The target is bacterial S-adenosylmethionine decarboxylase.

Target sequence: MTTSSSGHEWIVEAYGCHSERLASPAVLHDLFETIIRELALHPVGAPQWHQFPAPAGSVAGGITGMVMLSESHLTIHTFPEHGSACLNLFCCTPRAEWAWVERLSALLGATDVRVRHVAREYAPQPVPAS

Starting minibinder sequence: SEELYKVKIKLYDLLSEVVEKMLKDPEKIEFYKKLPNELFDLSEKHWDILQKYGDDPEKVEKYEKELAKEYAKVLEKLKKEKEKIEKQ

All structures and binding outcomes here are computer predictions, not measurements.

## Mutant 1

Binder F40 rests against target P25, A26 and H29, while binder E64 forms a salt bridge with target R37. What do F40->L and E64->L do together?

They are predicted to strengthen binding, and the mutant becomes the baseline. L40 keeps P25 and A26 but leaves H29, and L64 has no lasting contact. Leucine may suit the small nonpolar patch, but either substitution could be responsible, and the lost contacts do not explain the gain.

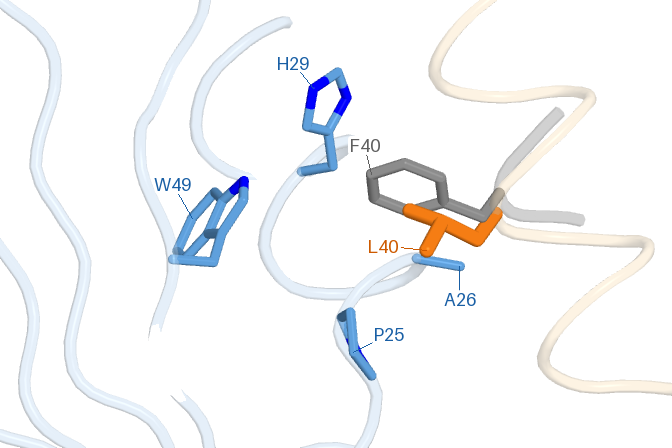
F40->L beside target P25, A26, H29 and W49, with the old side chain gray, the new one orange and target residues blue. Dashes in these pictures mark polar contacts in a single prediction; a bond that most other predictions lack is treated as absent in the text.

## Mutant 2

Binder K8 makes a salt bridge with target D30, and binder Y32 only grazes target E20. How does K8->E with Y32->H fare?

Computed binding goes down sharply, so the baseline stays. The model cannot place the binder reliably. Repulsion between E8 and D30 is a plausible cause, though Y32->H may contribute.

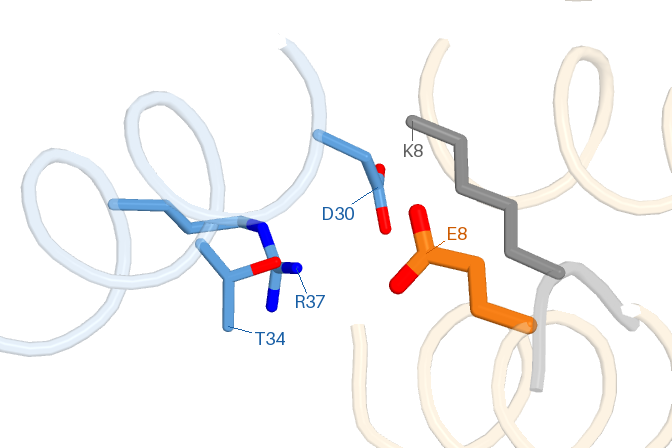
K8->E with target D30, T34 and R37.

## Mutant 3

Binder L50 lies against target E33. What follows from L50->Y?

The calculation favors it, and it joins the baseline. Y50 now packs against target R37. The longer aromatic side chain probably offers a good surface for arginine to lie along.

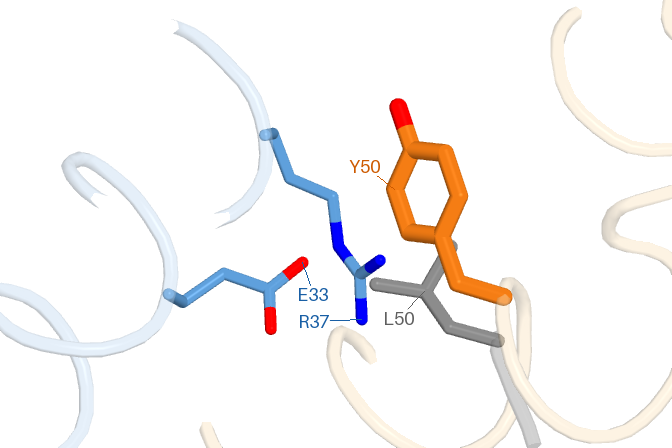
L50->Y with target E33 and R37.

## Mutant 4

Binder P36, in the second helix, makes only glancing contact with target A26. What does P36->Q do?

It is predicted to be helpful and is carried forward. Q36 forms a hydrogen bond with target S24, which proline's side chain cannot do. Removing a proline may also steady the helix.

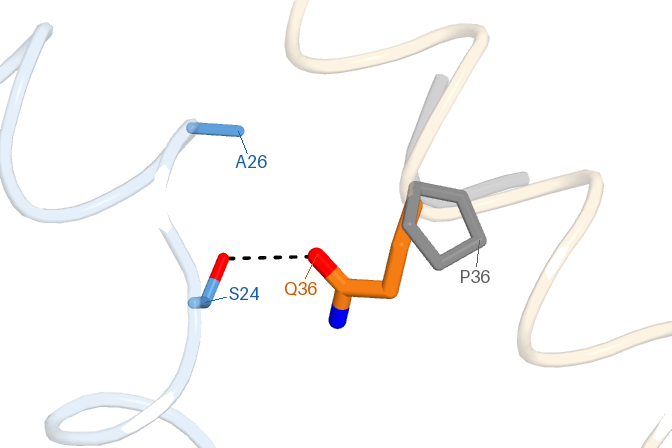
P36->Q with target S24 and A26.

## Mutant 5

Binder Y12 packs against target R21 and V27 and hydrogen bonds to D30 and, through a backbone contact, R21. Binder V19 touches target E20. What happens with Y12->W and V19->K?

The pair is strongly disfavored by the calculation and is dropped. W12 keeps the hydrogen bonds but packs against A26 in place of R21, and K19 still touches E20. Binder S16, L23 and S43 lose contacts with target H18, V59 and D30, respectively. The larger ring may shift the helices, although the lysine's share is unknown.

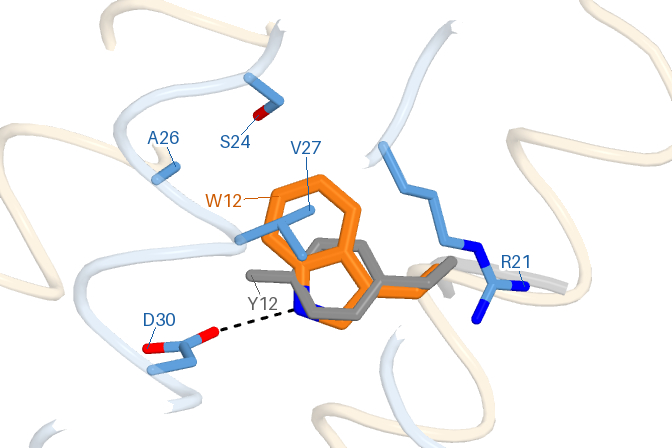
Y12->W with target R21, S24, A26, V27 and D30.

## Mutant 6

Binder L40 covers target P25 and A26, and binder W47 nestles among target H29, E33, I36, P43 and P47. How do L40->R and W47->Y affect binding?

They are predicted to weaken it greatly, and neither is kept. The binder adopts another pose, with R40 forming a salt bridge to target E13 but lying near the like charge of R116, and Y47 against target R116, H117 and V118. Adding charge at a nonpolar patch or shrinking the tryptophan could each undermine the original fit.

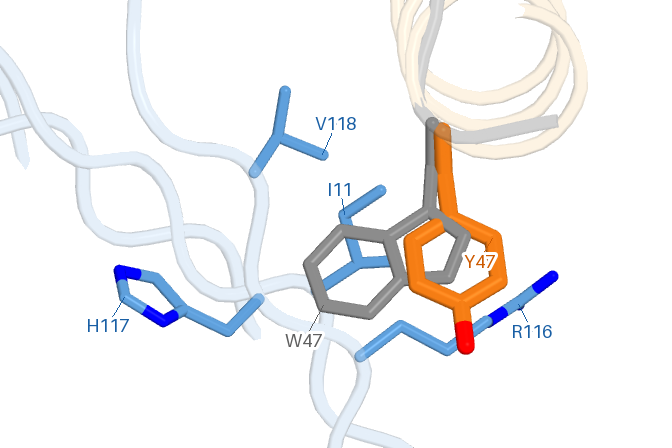
W47->Y with target I11, R116, H117 and V118, the old binder laid onto the new pose.

## Mutant 7

Binder Y5, in the first helix, leans on target R103 and L107. What is the effect of Y5->K?

The substitution is predicted to be very harmful and is discarded. No dependable binding arrangement emerges. Lysine probably covers L107 less well than a ring, and it brings positive charge toward R103.

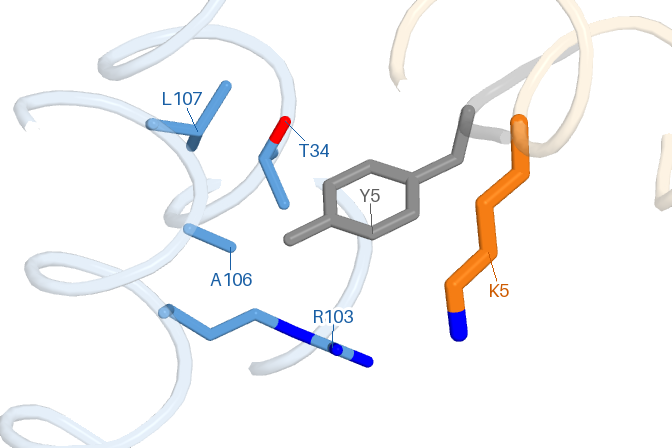
Y5->K laid onto the earlier design's pose, with target T34, R103, A106 and L107.

## Mutant 8

Binder K8 pairs with target D30, and binder L40 sits on target P25 and A26. What comes of K8->L with L40->Y?

Computed binding falls steeply, leaving the baseline in place. L8 touches D30 without a salt bridge, while Y40 adds contact with target H29. Binder H46 and Y71 gain hydrogen bonds to D30 as S43 loses its own. These gains may not replace a positive charge beside the aspartate, but the bulkier Y40 could also matter.

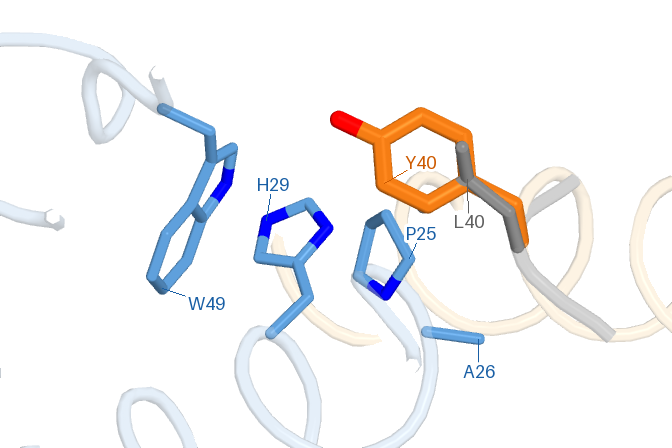
L40->Y with target P25, A26, H29 and W49.

## Mutant 9

Binder Y5 contacts target R103 and L107, and binder Y12 contacts target R21, V27 and D30. What do Y5->D and Y12->A do?

The calculation heavily disfavors the pair, which is set aside. The binder's placement becomes uncertain. Losing both rings presumably strips much of the packing from the first helix, though their separate costs cannot be read here.

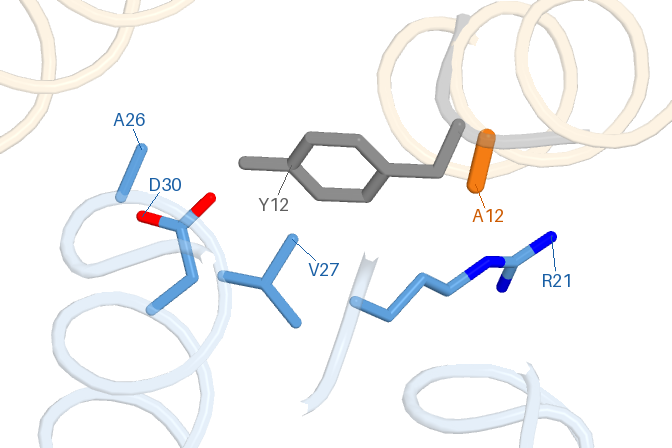
Y12->A laid onto the earlier design's pose, with target R21, A26, V27 and D30.

## Mutant 10

Binder D13 forms a salt bridge with target R21, and binder L40 meets target P25 and A26. How does D13->T with L40->Q fare?

Binding is predicted to be much weaker, so the baseline stands. The model settles on no trustworthy complex. Threonine cannot balance the arginine's charge, and glutamine puts a polar group on a nonpolar patch; either might account for the loss.

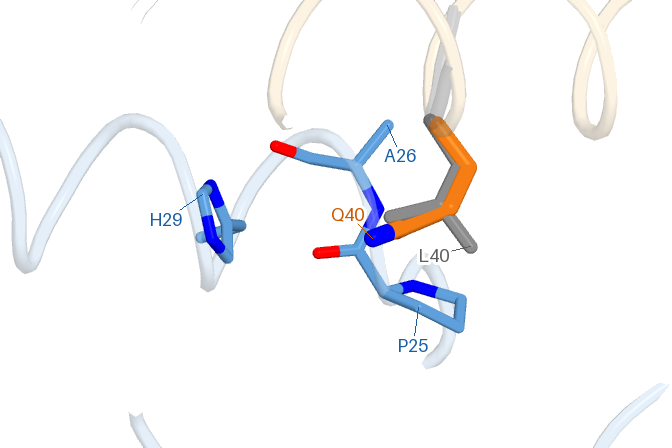
L40->Q laid onto the earlier design's pose, with target P25, A26 and H29.

## Mutant 11

Binder Y12 lies against target R21 and V27 and hydrogen bonds to D30. What does Y12->F, which removes just the hydroxyl, do?

It is predicted to weaken binding and is not adopted. F12 retains the R21 and V27 contacts and reaches target L107, but both it and binder S43 lose their hydrogen bonds to D30. The hydroxyl appears to support this polar network. Since the W12 mutant kept its own bond to D30, ring shape may matter too.

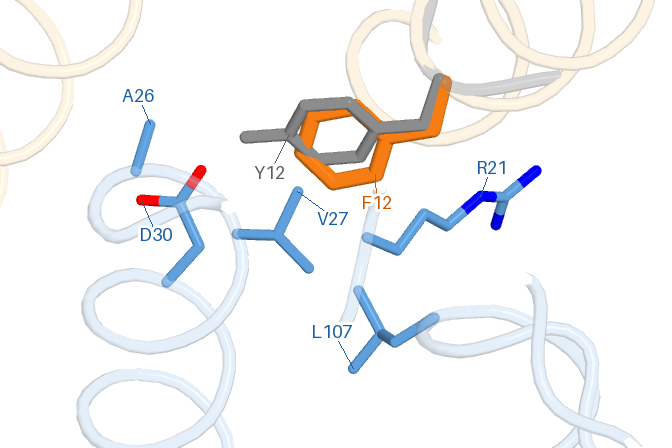
Y12->F with target R21, A26, V27, D30 and L107.

## Mutant 12

Binder V19 touches target E20, and binder Q51 just brushes target P43. What changes with V19->A and Q51->K?

The pair is predicted to be harmless but no improvement, so the baseline remains. A19 still reaches E20, and K51 has no persistent partner. Both positions seem to contribute little.

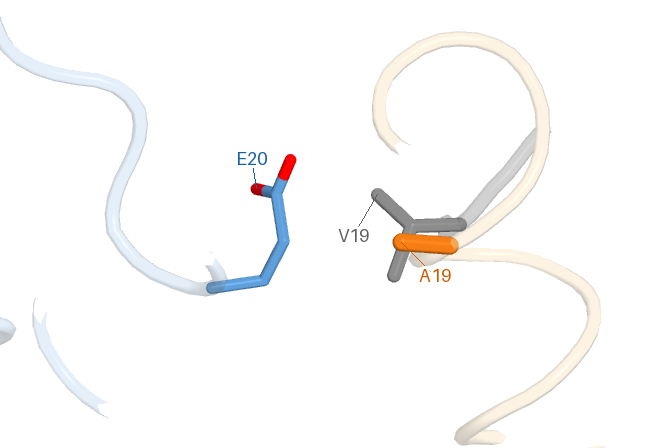
V19->A with target E20.

## Mutant 13

Binder K8 packs against target D30 and pairs with its charge. What is the result of K8->Y?

Computed binding drops a long way, and lysine is retained. The model finds no convincing placement. This substitution isolates position 8, and together with the glutamate and leucine mutants it suggests that the positive charge facing D30 is important.

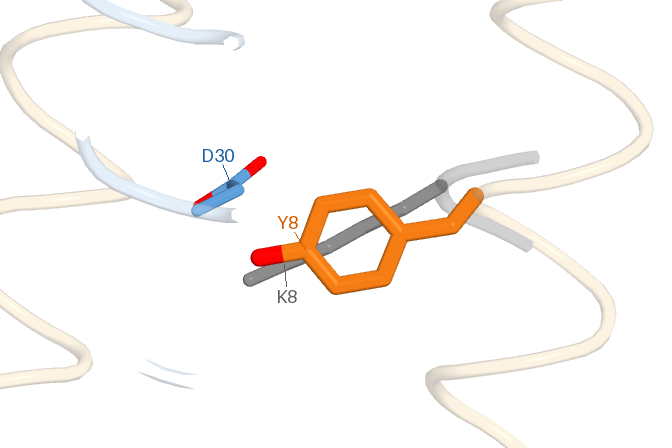
K8->Y laid onto the earlier design's pose, with target D30.

## Mutant 14

Binder Y5 rests on target R103 and L107. How does Y5->F compare?

Computed binding is essentially unchanged, and Y5 stays. F5 keeps both partners and also touches target T34 and A106. Given the results with lysine and aspartate, this site seems to need the ring's packing but not its hydroxyl.

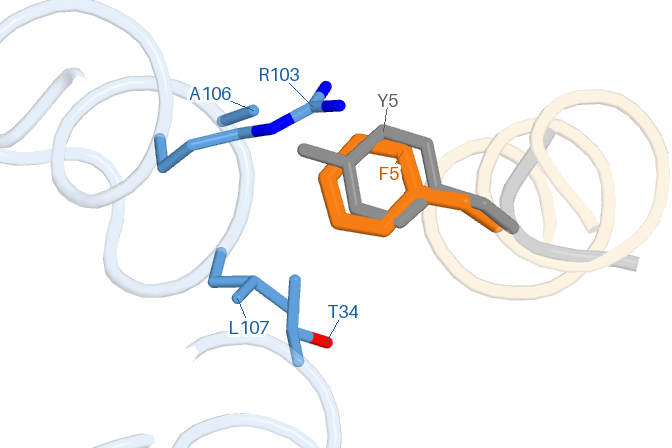
Y5->F with target T34, R103, A106 and L107.

## Mutant 15

Binder Y32 skims target E20 and V59, while binder W47 contacts target H29, E33, I36, P43 and P47. What follows from Y32->K and W47->R?

The combination is predicted to be very harmful and is abandoned. K32 makes no stable contact, R47 keeps only E33 and P47, and binder S43 loses hold of target H29 and D30. Arginine probably cannot fill the space as tryptophan does, though a role for Y32 is not excluded.

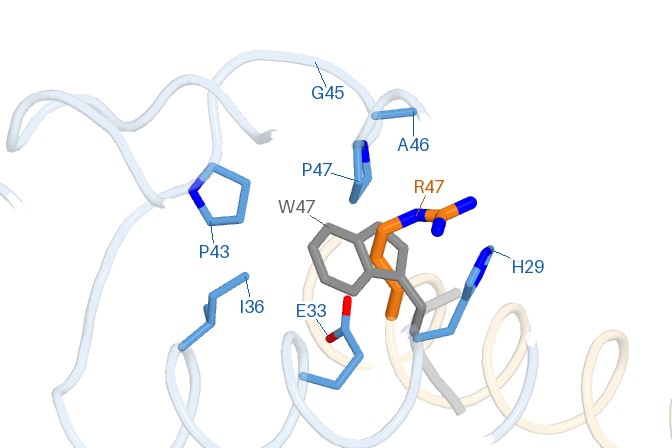
W47->R with target H29, E33, I36, P43, G45, A46 and P47.

## Mutant 16

Binder H46 packs against target E33 and hydrogen bonds to it. What does H46->N do?

The calculation is largely indifferent, and the baseline keeps H46. N46 touches E33 without the hydrogen bond, suggesting that this bond adds little.

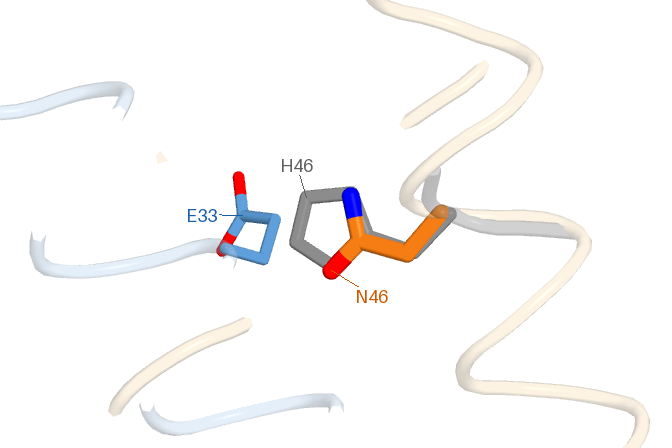
H46->N with target E33.

## Mutant 17

Binder V19 sits beside target E20. What happens with V19->T?

It is predicted to be neutral and is not carried forward. T19 maintains the contact, while binder Y12 stops packing against target R21. Threonine has nearly valine's shape, and its hydroxyl gains no hydrogen bond to the target.

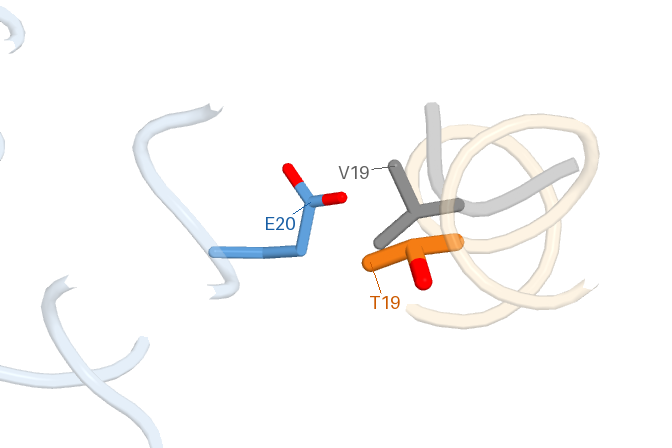
V19->T with target E20.

## Mutant 18

Binder S16 touches target H18 and hydrogen bonds to E20 and R21. How does S16->Q fare?

Computed binding holds about level, so S16 stays. Q16 keeps H18 and the bond to R21 but gives up E20. A longer polar side chain apparently serves about as well.

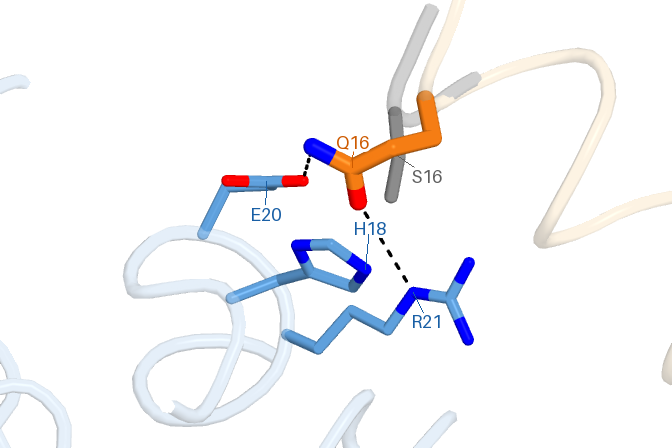
S16->Q with target H18, E20 and R21.

## Mutant 19

Binder V19 packs against target E20. What is the effect of V19->Y?

Predicted binding hardly moves, and the baseline is unchanged. Y19 touches E20, while binder L23 loses contact with target V59. Position 19 tolerates small and large residues, which points toward Y12->W as the costly part of mutant 5, although lysine was never tried alone.

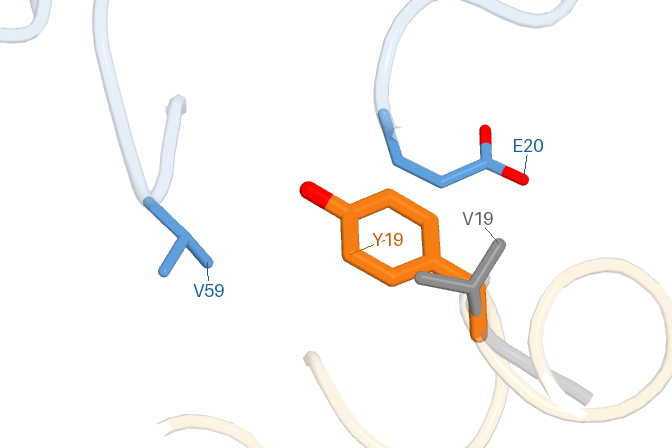
V19->Y with target E20 and V59.

## The final design

The best design is mutant 4, which carries F40->L, E64->L, L50->Y and P36->Q. It is predicted to bind far more strongly than the start, with a confidently modelled interface.

Final sequence: SEELYKVKIKLYDLLSEVVEKMLKDPEKIEFYKKLQNELLDLSEKHWDIYQKYGDDPEKVEKYLKELAKEYAKVLEKLKKEKEKIEKQ

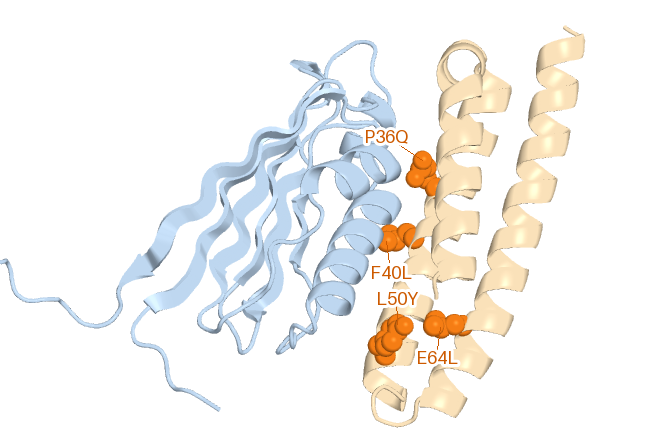
The whole final complex, with the target pale blue, the binder pale orange and side chains that differ from the start as orange spheres.

## What this target wants

On the binder's first helix, the predictions favor an aromatic ring at position 5 against target R103 and L107, lysine at 8 facing target D30, and tyrosine at 12 to pack against target V27 and hydrogen bond to D30. On the second helix, they favor glutamine at 36 for target S24 and tyrosine at 50 for target R37.

They also support keeping binder W47 among target H29, I36 and P47, L40 over target P25 and A26, and D13 opposite target R21, though these positions were changed only in pairs. Binder positions 16, 19, 46 and 51 tolerate the replacements tried.

The predictions argue against a charged residue at binder position 5, losing the positive charge at 8, or removing the hydroxyl at 12. With less certainty, they disfavor tryptophan at 12, polar or charged residues at 40, and replacing the tryptophan at 47.